# A helical minibinder against an Enterococcus PRD domain

The starting design is a 64-residue minibinder that lays two helices against a PRD domain-containing protein from Enterococcus.

Target sequence: MINETEDVGLDETESTAIAMHFISSGSNYDSIQQAMNVTKIISEIISIIQYHFQIKIDQNSKNFSRLVSHLQYFLIRQVKGIKMMDMSEEMIRIVLDQYQSSFQCAEKVIGYLNKVHNVKPPLEEEVYLTMHKERVRQVEM

Starting binder: MSNRRRRLSRRARVQLDYFALGSRQAYREAFGDDDDDDDDEEKIEELLDDDVELFEDFLERLNQ

Here is the predicted structure of the unmutated complex.
Amino acid sequence: MINETEDVGLDETESTAIAMHFISSGSNYDSIQQAMNVTKIISEIISIIQYHFQIKIDQNSKNFSRLVSHLQYFLIRQVKGIKMMDMSEEMIRIVLDQYQSSFQCAEKVIGYLNKVHNVKPPLEEEVYLTMHKERVRQVEM
Amino acid sequence: MSNRRRRLSRRARVQLDYFALGSRQAYREAFGDDDDDDDDEEKIEELLDDDVELFEDFLERLNQ
């Protein structure tokens, strides 16, 4: 089961762009299989974002590279159990209320991670995702 | 452009500083415990600067 690559072959161009980003960023993965798993997860998250906002992110752009980097370290934090700085519940609610479309996109990403990978990021990470999705929305739309 | 950070309230600036401190620590933990590699520090600063700019823009919108 570890070597299963379902539809990755059909999304080869996107997976290649993500893999090239990992190589150029100097990421420290312990194995090729670990790097391929992260690449697949990030590819799915990017697909969720593109479908939600009805956009296509240029895989050669700095915006794509930036998004991939932030998603990479977001995932590492979930795997290692690393917590970001606390935010008050009041602040969190205000952010999520103000950026509802980007919050809905972040909810879809978290839903995917929860159902497929059994990962449930805390609310502070949901705000983090919402802010990055909002920037993608403003830049790409 | 360089004066944009001066427009935050003191409360918002304290929040931004706490976010930056917490995020820096989170990145250091994510990069691991290498004791001799300054290249990781440059990468951390790039990611941190980007996150701080984004959070600052967020705080400015909340104050409007």
């Amino acid at each position: 089961m570890i070597n299963e690559t379902e539809d990755v072959g059909l999304d080869e161009t996107e997976s290649t762009a993500i893999a090239m980003h990992f190589i150029s960023s100097g990421s420290n993965y312990d194995s090729i299989q670990q790097a391929m798993n992260v690449t697949k997860i990030i590819s799915e998250i990017i697909s969720i974002i593109q479908y939600h906002f009805q956009i296509k992110i240029d895989q050669n752009s700095k915006n794509f590279s930036r998004l991939v980097s932030h998603l990479q370290y977001f995932l590492i934090r979930q795997v290692k159990g690393i917590k970001m700085m606390d935010m008050s519940e009041e602040m969190i609610r205000i952010v999520l209320d103000q950026y509802q479309s980007s919050f809905q996109c972040a909810e879809k990403v978290i839903g995917y991670l929860n159902k497929v990978h059994n990962v449930k990021p805390p609310l502070e990470e949901e705000v983090y995702l919402t802010m990055h999705k909002e920037r993608v929305r403003q830049v790409e739309m | 452009m360089s004066n944009r950070r001066r427009r935050l309230s003191r409360r918002a600036r304290v929040q931004l500083d706490y976010f930056a401190l917490g995020s820096r620590q989170a990145y250091r933990e994510a990069f691991g415990d290498d004791d001799d590699d300054d290249d990781d520090e440059e990468k951390i600063e790039e990611l941190l600067d980007d996150d701080v700019e984004l959070f600052e823009d967020f705080l400015e919108r909340l104050n409007q």

Helix 2 supplies most of the interface. Binder residues D50 and D51 face a polar patch formed by target R66, H70, Y128, H132 and R135. Further along, binder L54, F55, F58, L59 and L62 cover a largely hydrophobic surface around target M87, M91 and M131. Helix 1 runs beside the target loop containing I82, M84 and M85, and also rests on target Y73.

Nothing here is measured in a lab: both the structures and the effect of each mutation come from computational predictions of the interface.

## The end of helix 2 and the surrounding face

The first design makes R61→E. The binder's arginine lies against target Y99 and hydrogen-bonds to Q138. The predicted effect is neutral, so the starting design stays. Glutamate hydrogen-bonds to Y99 instead; elsewhere, binder Q15 meets target M91 and binder D51 loses its bond to target Y128. These gains and losses may roughly cancel.

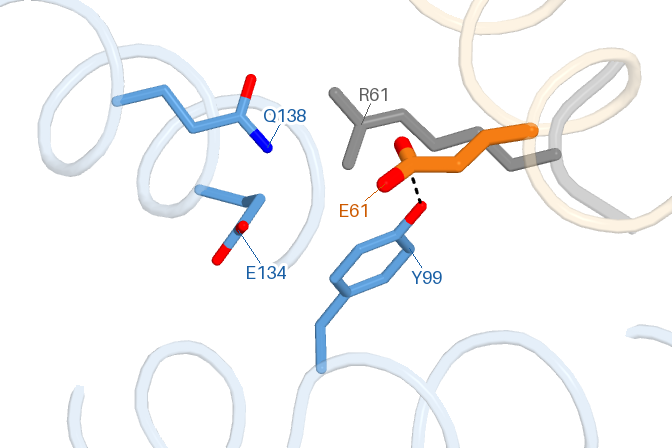
R61→E beside target Y99, E134 and Q138, with the old side chain in gray, the new one in orange and target residues in blue. Only one of the repeated predictions is pictured each time, with dashes for its possible hydrogen bonds; the text counts only contacts that most of the models share.

The next design combines S23→L, G32→Q, F58→I and R61→S. Binder S23 and G32 only graze target M84 and K80, respectively, while F58 sits among M91, V95, Y99 and M131, and R61 reaches Y99 and Q138. The predicted effect is strongly positive, and all four mutations carry forward in the best design so far. L23 now rests on M84, I58 keeps Y99 and M131, and Q32 and S61 make little contact. Added hydrophobic contact at 23 and an easier fit at 58 are plausible reasons, though this design cannot apportion the credit.

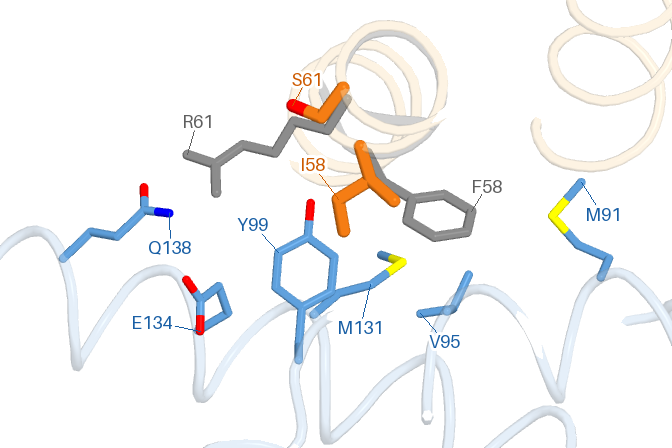
F58→I and R61→S, with target M91, V95, Y99, M131 and Q138.

On that background come A26→V, D50→S, F55→E and L62→K. Binder A26 skims the target loop, D50 forms salt bridges with target R66 and R135 and a hydrogen bond with H70, F55 covers M87 and M131, and L62 meets I94 and Q98. Here the predicted effect is strongly negative. The binder can no longer be placed reliably, so there are no new contacts to interpret. Removing a paired charge and putting charges on the hydrophobic face could both contribute.

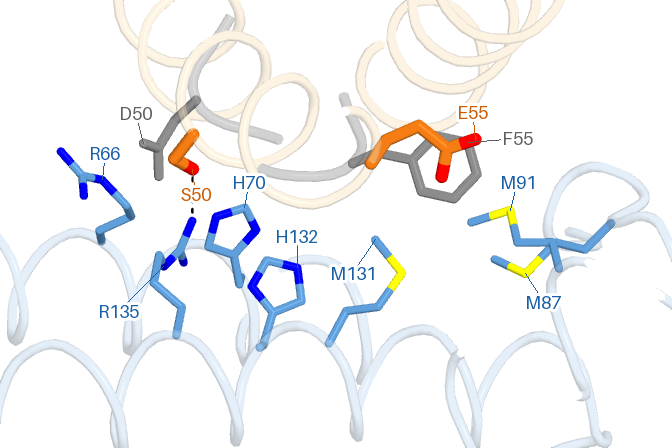
D50→S and F55→E, with target R66, H70, M87, M131 and R135.

## Leucines facing target M84 and Y73

L23→W enlarges the binder leucine that rests on target M84. Its predicted effect is negative, by a large margin. Tryptophan still touches M84, and binder F19 gains target M91, so the contacts do not explain the drop. The rigid indole ring may simply be hard to accommodate.

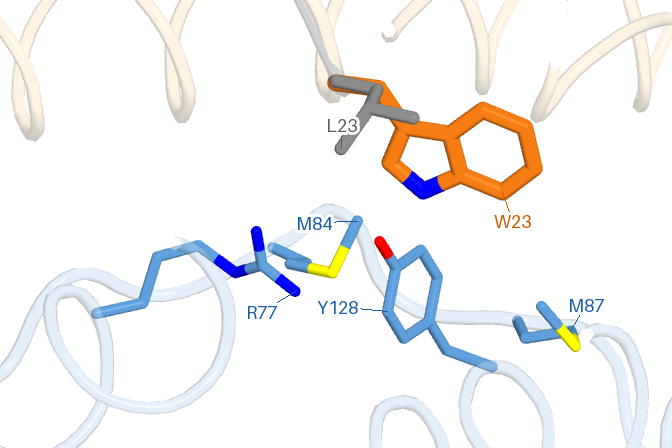
L23→W among target R77, M84, M87 and Y128.

Binder L47 lies against target S69, H70 and Y73, and the next design tries L47→Y. The predicted effect is strongly negative. Tyrosine keeps S69 and Y73 but leaves H70, while binder D50 loses its hydrogen bond to H70 and its close contact with H70 and R66. The larger ring probably disturbs the polar network a helical turn away.

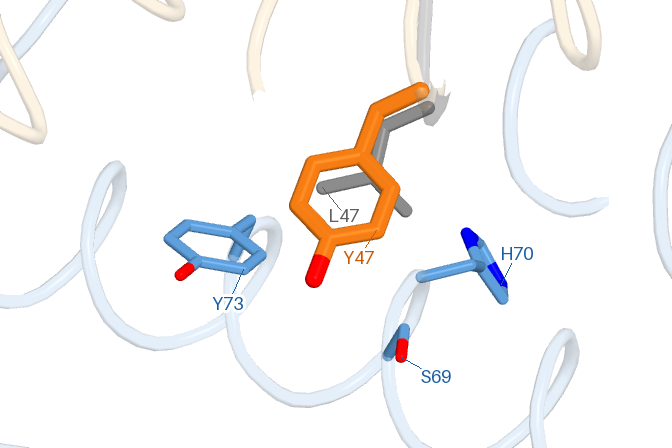
L47→Y beside target S69, H70 and Y73.

## Around target Y99 and M91

S61→E replaces a binder serine that scarcely reaches target Y99. The predicted effect is positive, and this becomes the best design so far. E61 lies against Y99 and hydrogen-bonds to it, binder L62 gains target V95 and Y99, and binder F19 gains target M131. Glutamate made no difference when it replaced arginine, perhaps because arginine already had useful contacts, whereas serine offers almost none. The surrounding binder sequence also differs between the two comparisons.

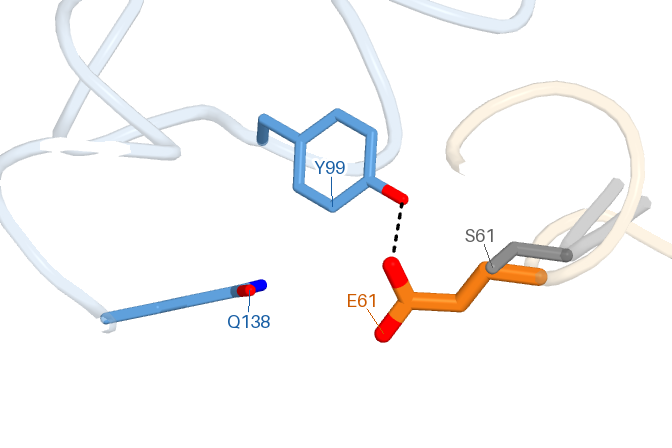
S61→E with target Y99 and Q138.

With E61 in place, Q15→E changes a binder residue on the fringe of target D86, M87, S88 and M91. The prediction is essentially unchanged, and the mutation is not kept. E15 hydrogen-bonds to S88 and touches M91, while binder L62 loses target Y99. A hydrogen bond at the rim competes with water, which may limit its worth.

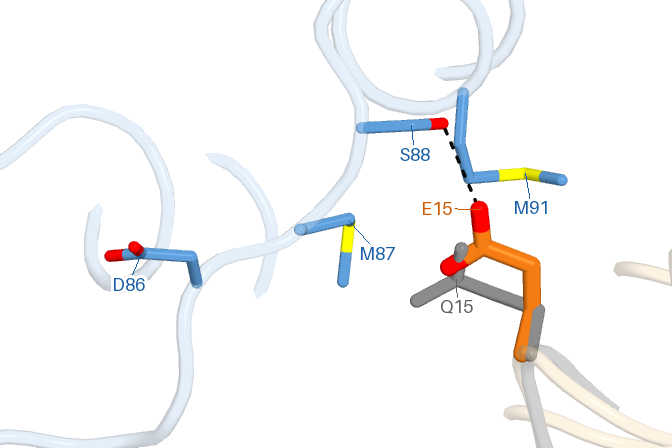
Q15→E near target D86, M87, S88 and M91.

Another design joins Y18→L, F19→E, Q32→W and L62→Q. Binder Y18 and Q32 brush target M85 and K80, respectively; F19 lies on M84 and M131, and L62 on I94, V95, Q98 and Y99. Together they have a strongly negative predicted effect. E19 shifts to M85 and M87 and bonds to the S88 backbone, Q62 keeps only I94, and L18 and W32 offer little. New contacts appear elsewhere, but they seem not to make up for turning hydrophobic interface residues polar.

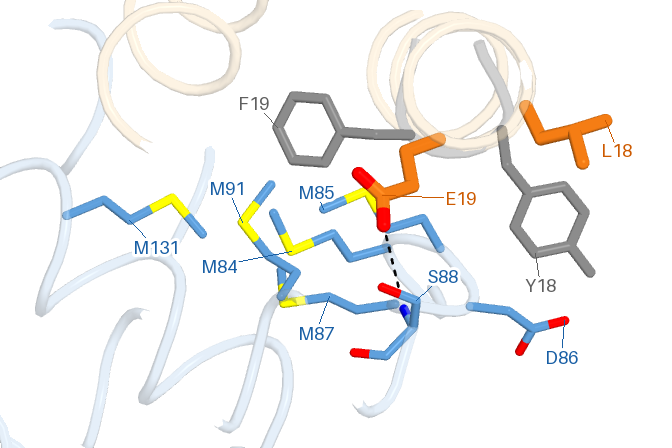
F19→E and Y18→L, with target M84, M85, M87, S88 and M131.

## The middle of helix 2 and its neighbors

L47→Y returns, now alongside E61, where the binder's leucine touches target H70 and Y73. Again the predicted effect is strongly negative. Tyrosine trades H70 for S69, and binder L62 loses target V95 and Y99, although binder D50 gains a backbone hydrogen bond with target R135. In both backgrounds tyrosine leaves H70, suggesting that leucine's shape suits this spot better.

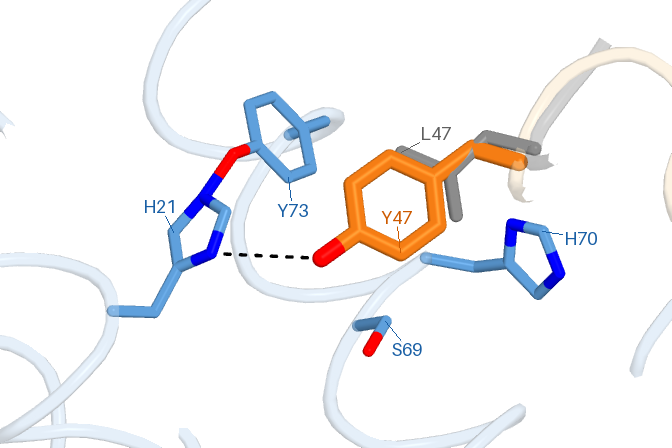
L47→Y with target H21, S69, H70 and Y73.

Next come R28→E, D49→A, F55→D and I58→F. Binder R28 and D49 have no lasting target contact, whereas F55 covers target M87, M91 and M131, and I58 meets Y99 and M131. The result is a large negative predicted effect, with no dependable placement of the binder. Aspartate among methionines is a likely liability, since burying an unpaired charge is costly, but its share cannot be separated from the others.

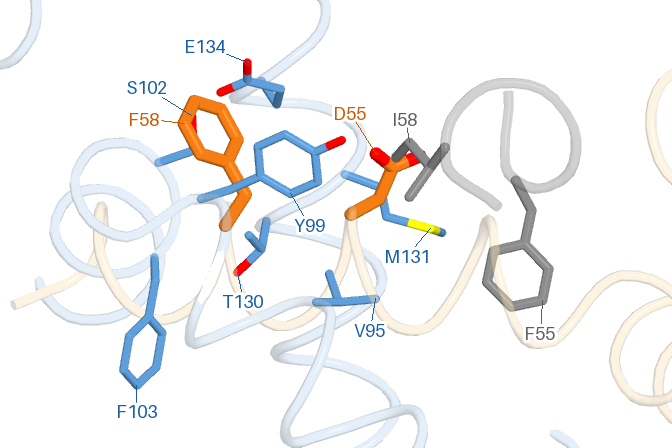
I58→F and F55→D, overlaid on the earlier design's pose, with target V95, Y99, M131 and E134.

Y18→M, F19→A, A26→W and F55→N form the following design. Binder Y18 and A26 lightly touch the target loop, while F19 and F55 share target M131 and contact neighboring methionines. The predicted effect is strongly negative, and the complex has no trustworthy arrangement. Losing both phenylalanines would strip away much hydrophobic surface, and tryptophan at 26 might crowd the loop.

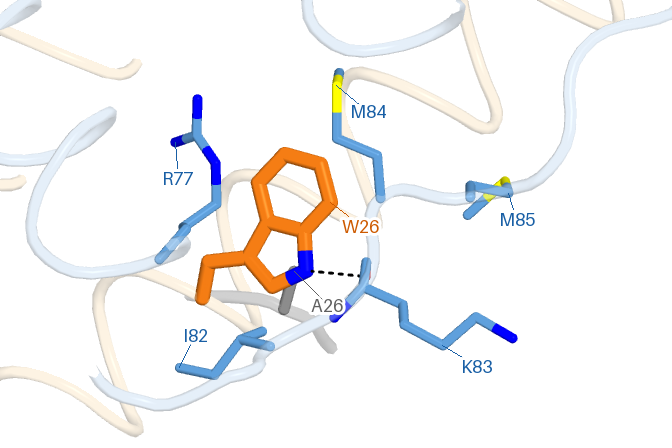
A26→W beside target R77, I82, K83, M84 and M85.

I58→F alone restores the original residue where the binder's isoleucine contacts target Y99 and M131. This mutation has a strongly negative predicted effect. Phenylalanine keeps both partners and adds target E134, but binder L62 loses target V95 and binder D33 loses its salt bridge to target K80. The ring may alter how the binder seats. This supports a role for F58→I in the earlier gain, and shows that a side chain can touch more of the target while the design fares worse.

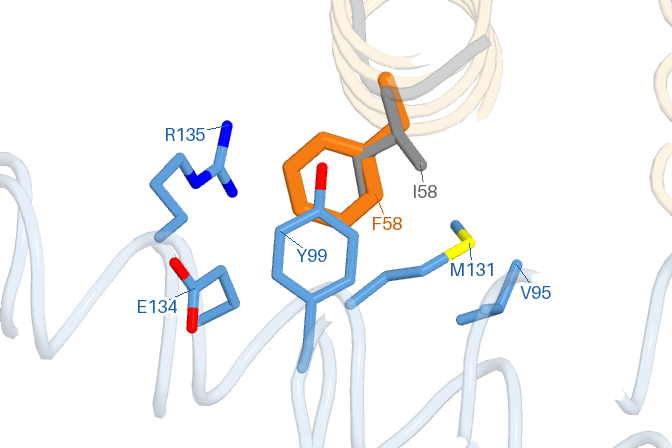
I58→F among target V95, Y99, M131, E134 and R135.

## Helix 1 along the methionine loop

A20→L enlarges a binder residue that makes no persistent contact with the target. The predicted effect is negative. Leucine makes none either, yet binder F19 loses target M131 and binder L23 loses target M84, while binder L8 and S9 pick up contacts around target E90. The extra bulk may reposition helix 1 indirectly.

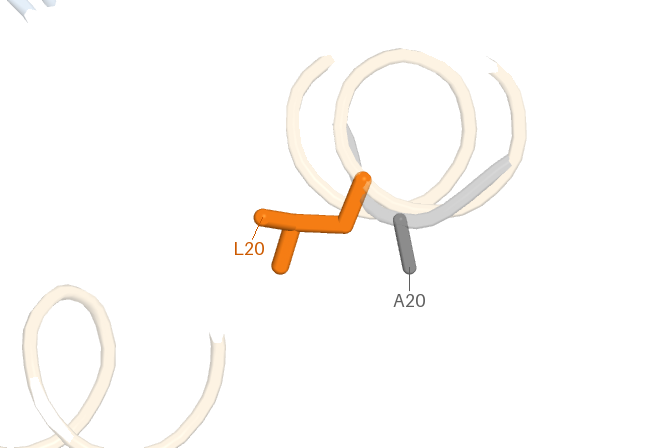
A20→L, with no target residue close enough to be drawn.

Binder G22 just grazes target M85, and G22→D gives it a charged side chain. In the prediction, the effect is negative. Aspartate now presses against M85, and binder F19 loses target M131. A carboxylate is probably a poor partner for this nonpolar side chain.

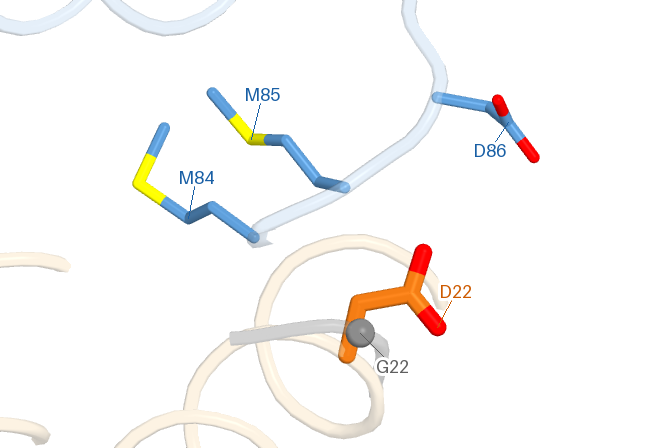
G22→D next to target M84, M85 and D86.

## The histidine patch and its flanks

D51→S shortens the binder aspartate that hydrogen-bonds to target H70, Y128 and H132. The predicted effect is large and negative. Serine keeps only the bond to H132, and the salt bridge from binder D33 to target K80 disappears. A branched carboxylate can accept hydrogen bonds from several directions, which a lone hydroxyl probably cannot match.

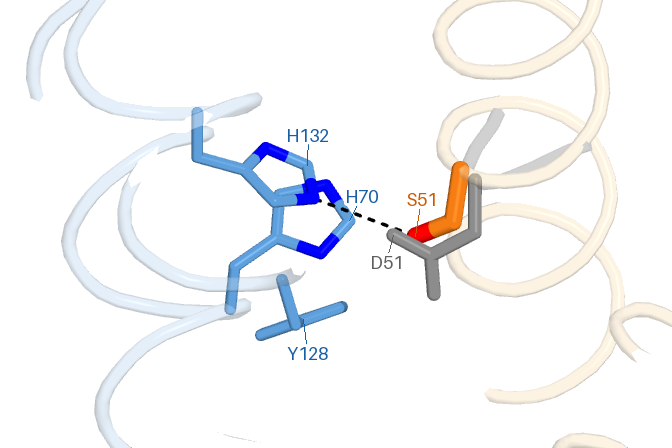
D51→S with target H70, Y128 and H132.

The next design combines D51→S with G22→S, Y27→S and K43→N. Besides D51's network and G22's slight contact with target M85, this involves binder Y27, which bonds to target H70 and leans on Y73, and binder K43, which bonds to the backbone of target S25. The combined predicted effect is strongly negative. Binder S22 gains a bond to the M85 backbone, but S27 and N43 disengage, and S51 holds H70 and H132 without Y128. D51→S is damaging enough alone that the cost of the others remains unclear.

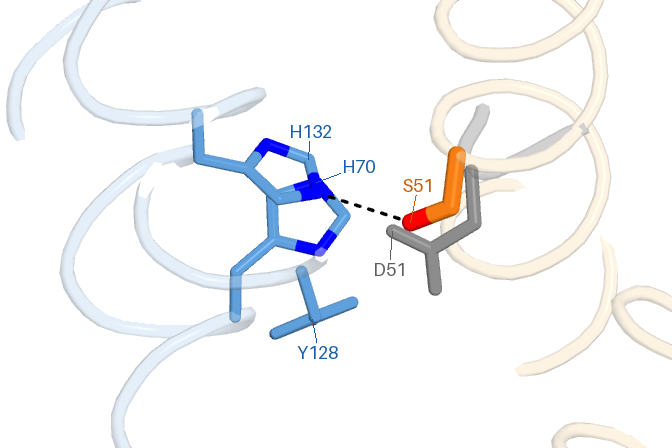
D51→S in the combined design, with target H70, Y128 and H132.

L23→Q, A30→E, D50→L and L59→S span both helices. Binder L23 and L59 rest on target M84 and M91, respectively, A30 sits near Y73, I76, K80 and I82, and D50 engages R66, H70 and R135. Their predicted effect is strongly negative, leaving the binder's position uncertain. Leucine cannot replace D50's salt bridges, and polar residues at 23 and 59 probably suit the methionines less well.

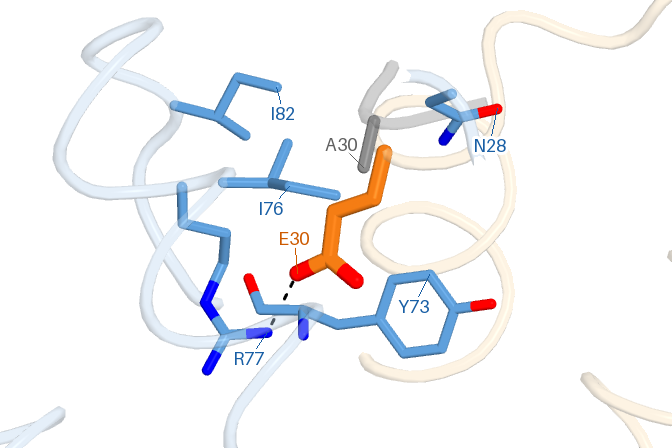
A30→E among target N28, Y73, I76, R77 and I82.

A further design carries Q15→E, Y18→Q, Y27→G and I58→F. Binder Q15 and Y18 skirt the target loop, Y27 engages target H70 and Y73, and I58 meets Y99 and M131. The predicted effect is strongly negative. The binder shifts: E15 bonds to S88, Q18 touches M85 and F58 adds E134, but G27 loses contact, and binder F19 and L59 leave target M131 and M91, respectively. I58→F could account for much of the drop, and glycine at 27 may also loosen the helix.

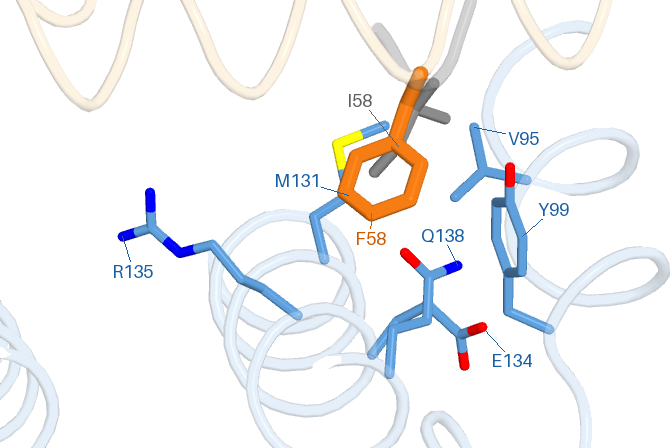
I58→F with target V95, Y99, M131, E134, R135 and Q138.

## The whole interface

The best design overall is the one produced by S61→E. Relative to the start it carries S23→L, G32→Q, F58→I and R61→E, with a strongly positive predicted effect and a confidently modelled interface.

Final binder: MSNRRRRLSRRARVQLDYFALGLRQAYREAFQDDDDDDDDEEKIEELLDDDVELFEDILEELNQ

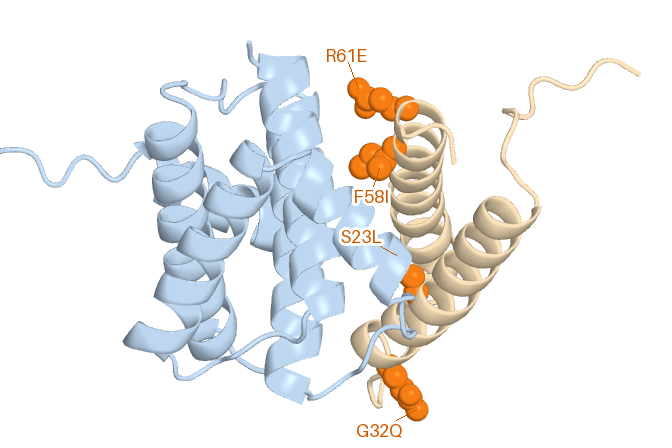
The final complex, with the target in pale blue, the binder in pale orange and side chains that differ from the start as orange spheres.

The predictions favor a binder that matches both the polar and the hydrophobic parts of this site. At the polar patch, they favor aspartates at binder positions 50 and 51, the first paired with target R66 and R135, the second with H70, Y128 and H132. The evidence is direct for D51, whereas D50 changes only in combinations. Nearby, binder L47 and Y27 cover target H70 and Y73.

Across the methionine-rich surface, the favored design keeps hydrophobic side chains at binder positions 19, 23, 54, 55, 58, 59 and 62, though L54 is never varied and several others change only in groups. Size matters: leucine is preferred to tryptophan at 23 and to tyrosine at 47, and isoleucine to phenylalanine at 58. At the edge, glutamate at 61 reaches target Y99 and does better than serine.

The predictions disfavor those larger aromatic replacements, polar or charged residues on the hydrophobic face, leucine at 20, aspartate at 22 and the loss of the carboxylate at 51.